Scientist: The target is a lipocalin-like domain-containing protein from Alphaproteobacteria.

Its sequence is: MSVLGKWRIVELPGYEDDYADMVEPAYILFEKGRGEFAFGCVTGAFAGGAGHGSDRAAIAFDWNGNDELDPVCGFGSAELQADGSLRGEIRVHRGDEIRFIARRWPTFSTPC

The starting minibinder is: SLAKKIKEIIEEAEEKLERLEDRFEEKLQEYLEEFVEGGGSEEAARKFVRNVRNLTAKYKEKKEAYINFYLRRIEKAIEEFLKENGLSPN

Modelled complex:
């Protein structure tokens, strides 16, 4: 298994259960040569940082994006877990470190 | 009670939207101050217009997203109430 693909962020430890989806369904996407994420009021995008040679890959990246109305940037990382989940962090420059737990993006709608 | 839950959601929504509006006004004032410090030059004016347009677009997007978020919370509270009372959602 690799980190490539779209991941549904299901938990931000320390935050209310629905905070992650405040603006849109929370996710992080890893594509060859790029990626992006959105959770809560934060969005980010990155180029590079993928392409590790290991299928058990951890990935690290520098990203640019927005926190609500403010442009921000930072660092992120993610590591594939044995149970198939993804765990990582998004660190906002001069701001909080936000941990996340994700699962592969579901292929069908869930009721809301 | 359902009414109490809905009232609490509305109050939280109002607080969140007020904070967003306050931040929007703060940033607008910052851009205005930057424009004044630029001495009214054409370059300063173009930068000001660009910044305000971008800020306004972001504000509208976030305001709409927040409203929709709290509406979803209200919808969820209604669904949970109906389920607890053996009723179907519409």
């Amino acid at each position: 298994m690799s980190v490539l693909g779209k991941w549904r962020i299901v938990e931000l430890p320390g935050y209310e259960d629905d905070y992650a989806d405040m603006v849109e369904p929370a996710y992080i996407l890893f594509e060859k040569g790029r990626g992006e994420f959105a959770f809560g009021c934060v969005t980010g995008a990155f180029a590079g940082g993928a392409g590790h040679g290991s299928d058990r890959a951890a990935i690290a990246f520098d990203w640019n994006g927005n926190d609500e109305l403010d442009p921000v940037c930072g660092f992120g990382s993610a590591e594939l877990q044995a149970d198939g989940s993804l765990r990582g962090e998004i660190r906002v420059h001069r701001g909080d470190e936000i941990r996340f737990i994700a699962r592969r993006w579901p292929t069908f709608s869930t009721p809301c | 009670s359902l009414a109490k839950k809905i009232k609490e959601i509305i109050e939280e929504a109002e607080e969140k939207l007020e904070r967003l509006e306050d931040r929007f006004e703060e940033k607008l004032q910052e851009y205005l101050e930057e424009f004044v410090e630029g001495g009214g030059s054409e370059e300063a004016a173009r930068k000001f217009v660009r910044n305000v347009r971008n800020l306004t677009a972001k504000y509208k997007e976030k305001k709409e997203a927040y409203i929709n978020f709290y509406l979803r919370r209200i919808e969820k509270a209604i669904e949970e109430f109906l389920k607890e009372n053996g009723l179907s959602p519409n």

Colleague: The structures and effects on binding are all computed, so they are presumably reasonable guesses rather than measurements.

Scientist: The first trial pairs Leu20→Tyr with Arg73→Lys. In the binder's first helix, Leu20 rests against target Glu68 and Leu69; in its second, Arg73 forms salt bridges with target Glu16 and Asp18. Is the variant stronger or weaker than the start?

Colleague: Far weaker, by prediction, with no reliable placement on the target. Tyrosine may crowd the leucine's site, or lysine may bridge less well, but their effects can't be separated.

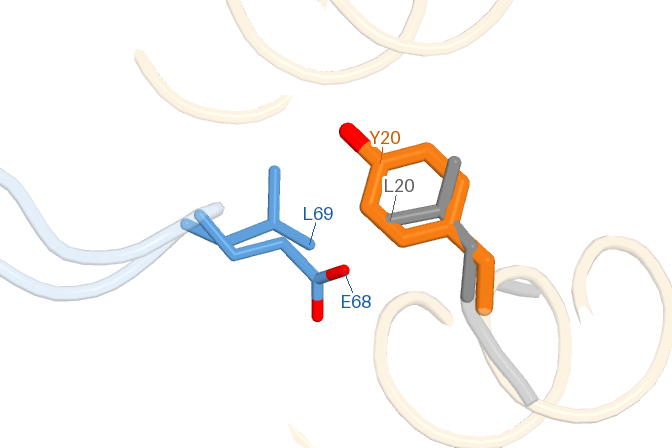
Leu20→Tyr laid onto the earlier design's pose, with the old side chain gray, the new one orange, and target Glu68 and Leu69 blue. Only one of the repeated predictions is pictured each time, with dashes for its possible hydrogen bonds; a bond that most other predictions lack is treated as absent in the text.

Scientist: What about Glu61→Ile, in the second helix? The glutamate has no steady target contact. Worth it?

Colleague: Probably not; binding is predicted to fall. The binder's placement becomes uncertain, and the contacts don't explain why.

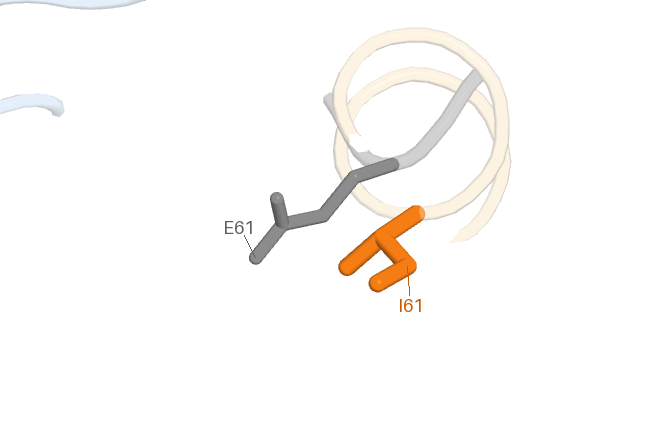
Glu61→Ile, with no target residue close enough to draw.

Scientist: Binder Ala65 sits against target Val23. Will the target be bound less tightly after Ala65→Glu?

Colleague: Yes, less tightly in the prediction, and no clear bound arrangement emerges. A negative charge probably fits poorly beside a nonpolar valine on an already acidic surface.

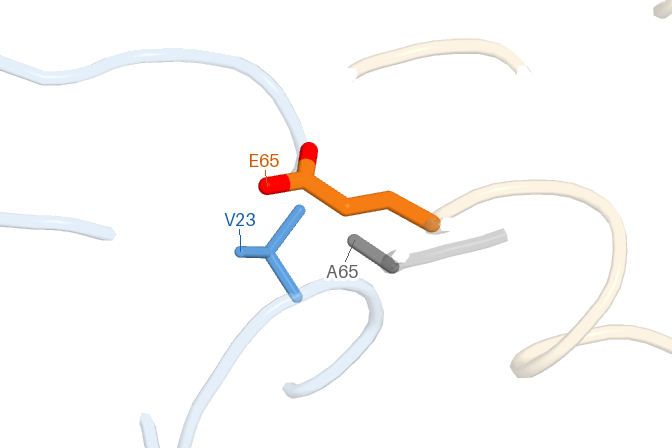
Ala65→Glu beside target Val23.

Scientist: Next come Tyr66→Ser and Glu79→Tyr. Binder Tyr66 touches target Met22, Cys41 and Glu68, and hydrogen-bonds to that glutamate, while Glu79 has no lasting contact. Stronger or weaker?

Colleague: Much weaker is the expectation, with no dependable pose. Serine is probably too small to fill the ring's space, though the other substitution may contribute.

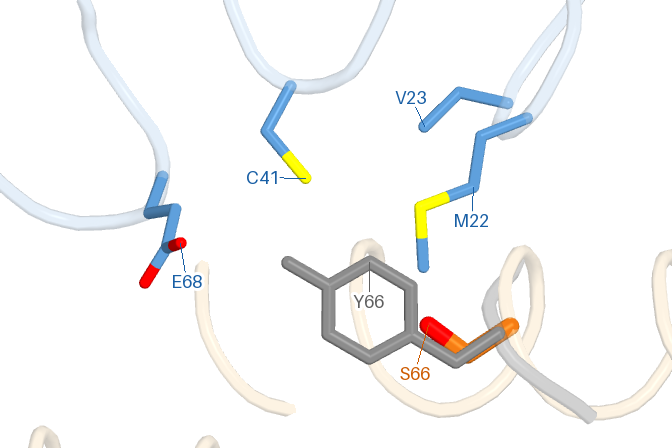
Tyr66→Ser with target Met22, Val23, Cys41 and Glu68.

Scientist: Is Phe69→Asn worth making? The binder's phenylalanine lies against target Asp18 and Met22.

Colleague: Probably not; a large drop in binding is predicted, and the binder has no settled position. A small polar amide presumably can't replace a broad ring against the methionine.

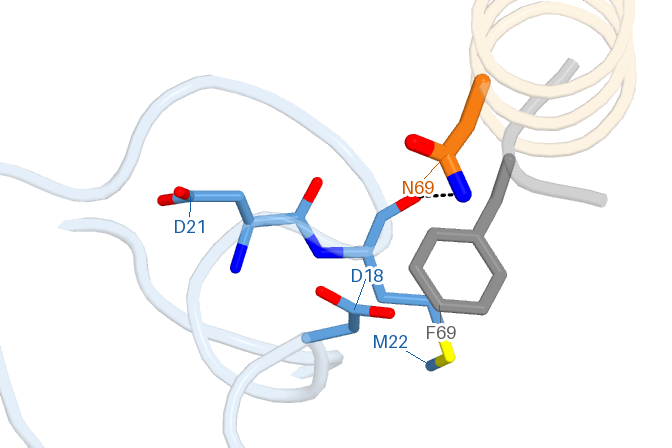
Phe69→Asn near target Asp18, Asp21 and Met22.

Scientist: Binder Arg72 hydrogen-bonds to the backbone of target Asp21. Does Arg72→Ser loosen the hold?

Colleague: Yes, modelled binding is weaker. Serine makes no consistent contact, probably because it is too short to reach that target loop.

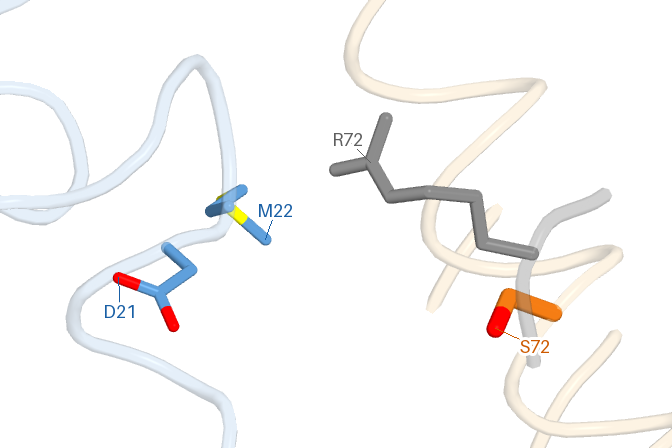
Arg72→Ser with target Asp21 and Met22.

Scientist: Back at binder Leu20, against target Glu68 and Leu69, does Leu20→Glu give a stronger or weaker binder?

Colleague: A far weaker one, as computed, without a trustworthy pose. The likely cost is trading nonpolar packing for a negative charge beside the target's own glutamate.

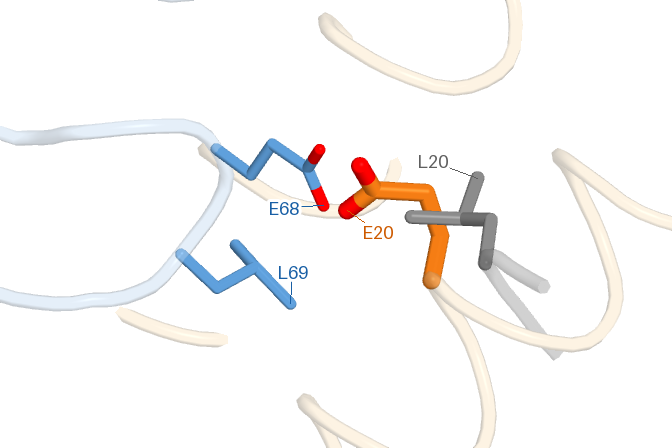
Leu20→Glu beside target Glu68 and Leu69.

Scientist: Consider Glu79→Val, late in the binder's second helix, where the glutamate makes no regular target contact. Worth it?

Colleague: Probably, yes. A gain in binding is predicted, and this variant replaces the start as the current lead. Valine makes no regular contact either, so the contacts leave the gain unexplained.

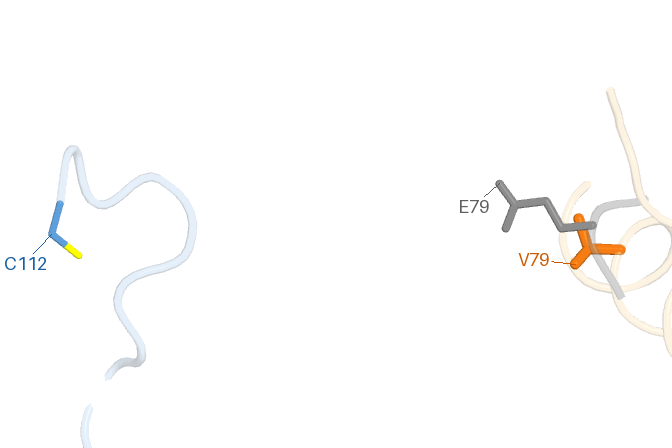
Glu79→Val with target Cys112.

Scientist: On that background come Ala65→Tyr and Phe69→Ile. The alanine touches target Val23, and the phenylalanine target Asp18 and Met22. Is the target held less tightly?

Colleague: Yes, much less tightly, according to the prediction. There is no convincing pose to inspect. Tyrosine may be too bulky, isoleucine may cover less than the ring does, or both.

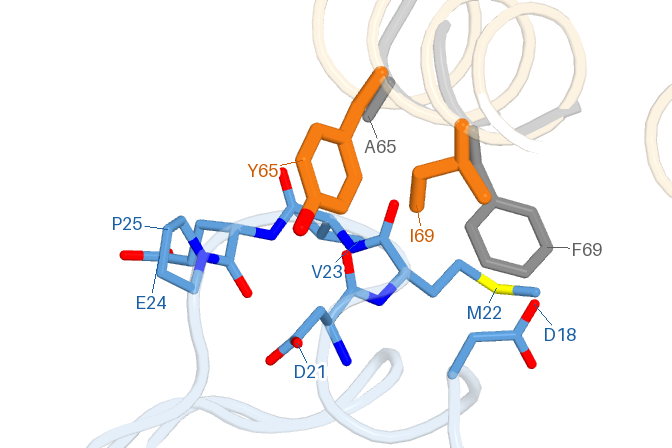
Ala65→Tyr and Phe69→Ile laid onto the earlier design's pose, with target residues including Asp18, Met22 and Val23.

Scientist: Phe69→Trp with Arg72→Asp changes the binder's ring on target Asp18 and Met22, and the arginine bonded to target Asp21's backbone. Stronger or weaker than the current lead?

Colleague: Predicted to be far weaker, with the placement unresolved. The acidic target loop plausibly repels aspartate, and tryptophan might not fit, but this pair can't tell us which matters.

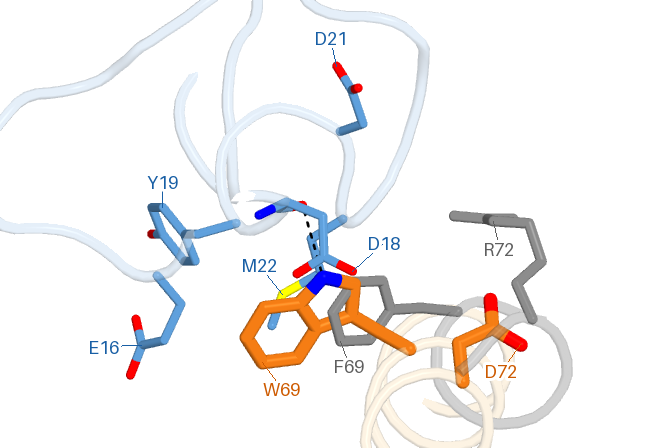
Phe69→Trp and Arg72→Asp among target Glu16, Asp18, Tyr19, Asp21 and Met22.

Scientist: Binder Lys62 leans on target Glu68. Is Lys62→Val worthwhile?

Colleague: Probably, yes. Binding is expected to improve, and Val62 joins Val79 in the current lead. Valine still touches target Glu68, and binder Tyr59 now meets target Leu69. Binder Lys16, Leu20 and Ala65 lose their packing on target Met22, Glu68 and Val23, respectively. A compact nonpolar side chain may let the helices settle better around target Leu69.

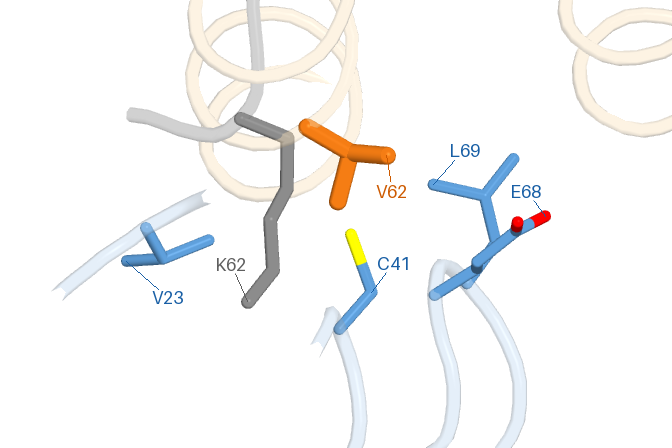
Lys62→Val with target Val23, Cys41, Glu68 and Leu69.

Scientist: With that valine against target Glu68, will Val62→Asn make binding less tight?

Colleague: Yes, the computed loss is large. Asparagine only grazes target Val23, Glu68 and Leu69. Binder Ala65 regains target Val23, but binder Arg23 and Lys58 stop packing against target Leu69, and binder Phe69 leaves target Tyr19. Since asparagine is close to valine in size, its polarity or shape is the likelier problem.

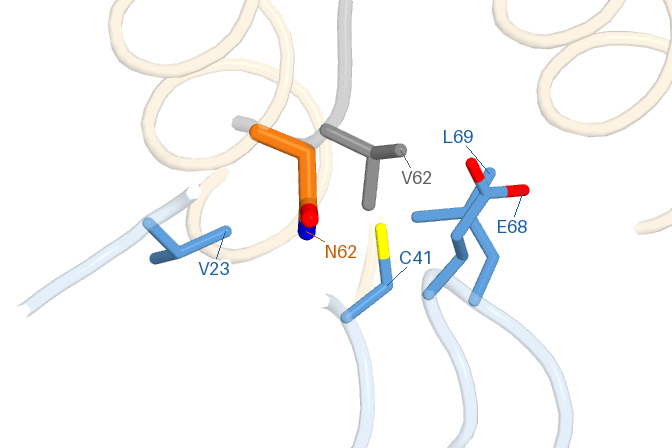
Val62→Asn with target Val23, Cys41, Glu68 and Leu69.

Scientist: Tyr66→Ile replaces the binder tyrosine that touches target Met22 and Cys41 and hydrogen-bonds to target Glu68. Stronger or weaker?

Colleague: Weaker, in the model. Isoleucine merely brushes target Met22, and binder Phe69 loses target Tyr19, although binder Arg73 gains a salt bridge to target Asp18. Being nonpolar seems insufficient here without tyrosine's reach and hydroxyl.

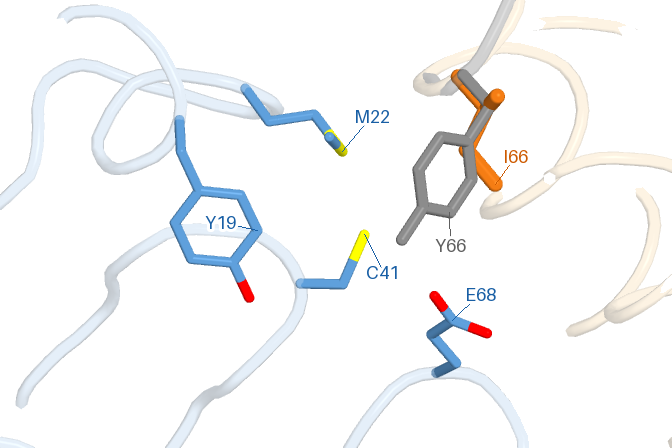
Tyr66→Ile near target Tyr19, Met22, Cys41 and Glu68.

Scientist: How about Arg73→Lys alone? In the current lead, that arginine no longer holds a steady target contact. Worth it?

Colleague: Not for binding; essentially no change is expected, so arginine stays. Lysine just skims target Glu16. Exchanging one positive residue for another probably matters little at such a loosely engaged position.

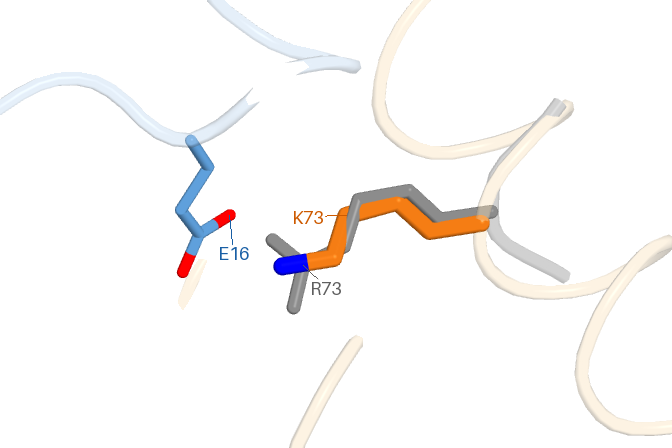
Arg73→Lys beside target Glu16.

Scientist: Now take Ala65→Leu with Tyr66→Glu. The alanine hardly reaches target Met22 and Val23, while the tyrosine has its contacts with target Met22, Cys41 and Glu68. Will the target be bound less tightly?

Colleague: Yes, predicted binding falls. Leucine meets target Val23, and glutamate keeps touching target Met22 and Cys41 but puts its charge near target Glu68. Binder Leu20 regains that same target residue, and binder Arg73 packs against target Asp18 and forms a salt bridge with it. Replacing a hydrogen bond with repulsion may outweigh these additions, though the new leucine's share is unknown.

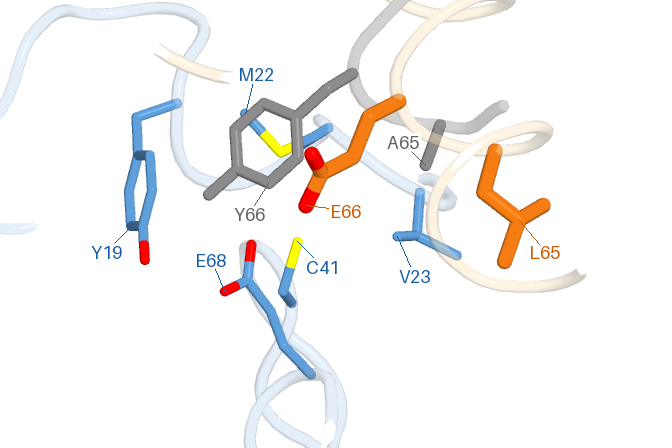
Tyr66→Glu and Ala65→Leu with target Tyr19, Met22, Val23, Cys41 and Glu68.

Scientist: Another trial combines Lys27→Leu and Phe69→Tyr. Binder Lys27 touches target Leu69 and forms a salt bridge with target Asp70; binder Phe69 covers target Asp18, Tyr19 and Met22. Stronger or weaker?

Colleague: Stronger, as predicted, and both substitutions enter the current lead. Leucine gives up the salt bridge but stays on target Leu69, and tyrosine keeps the ring's partners. Binder Val62 now also reaches target Leu69, and binder Arg73 touches target Glu16. Leucine may suit its nonpolar neighbour, and a hydroxyl may suit the polar loop, but neither can be credited alone.

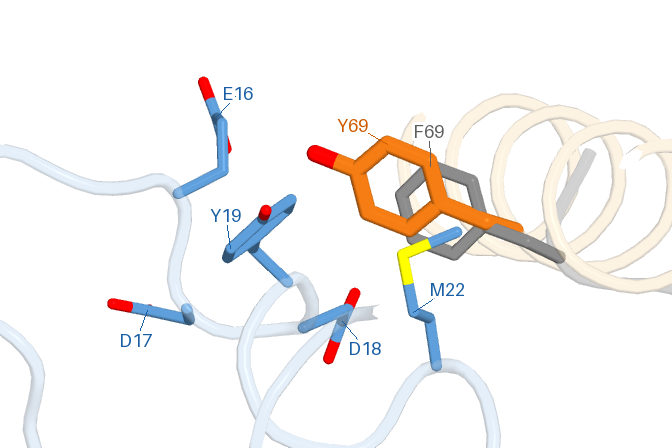
Phe69→Tyr with target Glu16, Asp17, Asp18, Tyr19 and Met22.

Scientist: Binder Arg72 now hydrogen-bonds to the backbone of target Met22. Is there anything to gain from Arg72→Phe?

Colleague: Not in binding, which is modelled as about equal, so the current lead stands. Phenylalanine lies against target Asp18. Binder Tyr66 adds packing and a hydrogen bond with target Tyr19, while binder Arg73 loses target Glu16. The new contacts may offset the lost ones, something the short serine apparently can't manage.

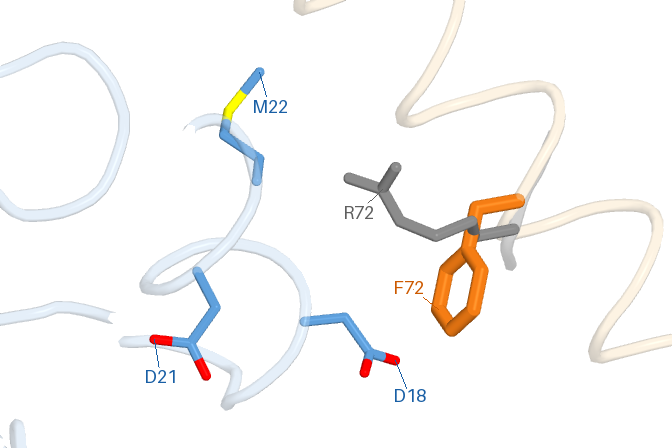
Arg72→Phe near target Asp18, Asp21 and Met22.

Scientist: In the binder's first helix, Arg23 rests on target Leu69 and forms a salt bridge with target Asp70. Is the hold looser after Arg23→Asn?

Colleague: Yes, it is expected to be looser. Asparagine still touches the leucine and hydrogen-bonds to the aspartate, but a neutral amide probably can't replace the attraction between opposite charges.

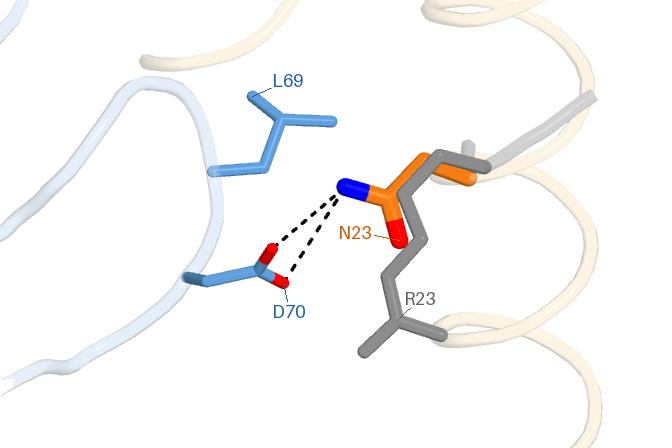
Arg23→Asn beside target Leu69 and Asp70.

Scientist: Which design comes out best overall?

Colleague: The one carrying Lys27→Leu, Lys62→Val, Phe69→Tyr and Glu79→Val. Its predicted binding is far better than the start's, and its interface is modelled with confidence.

Its sequence is: SLAKKIKEIIEEAEEKLERLEDRFEELLQEYLEEFVEGGGSEEAARKFVRNVRNLTAKYKEVKEAYINYYLRRIEKAIVEFLKENGLSPN

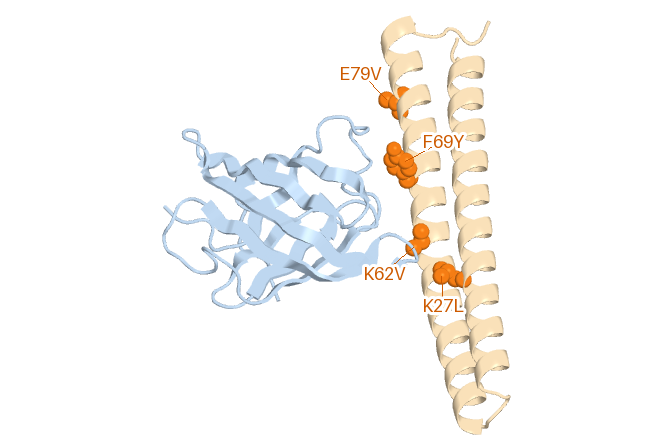
The whole final complex, with the target pale blue, the binder pale orange, and side chains that differ from the start as orange spheres.

Scientist: So what does this target want from a binder?

Colleague: The predictions favor nonpolar packing on its loops, with positive charges nearby for its acidic residues. Target Leu69 is surrounded by binder Leu20, Arg23, Leu27, Leu55, Lys58, Tyr59 and Val62, and position 62 does best with a compact nonpolar side chain. Around target Met22, they favor aromatic rings: tyrosine at binder position 66, where it also hydrogen-bonds to target Glu68, and tyrosine or phenylalanine at 69.

Binder position 23 favors arginine, paired with Asp70 on a target strand, and position 72 a side chain large enough to reach the loop, such as arginine or phenylalanine. Binder Lys16 also pairs with target Glu68, and binder Lys76 with target Asp17 and Asp18, though no trial tests those lysines. The predictions argue against acidic residues at binder positions 20 and 65, asparagine at 23 or 62, and giving up the rings at 66 and 69.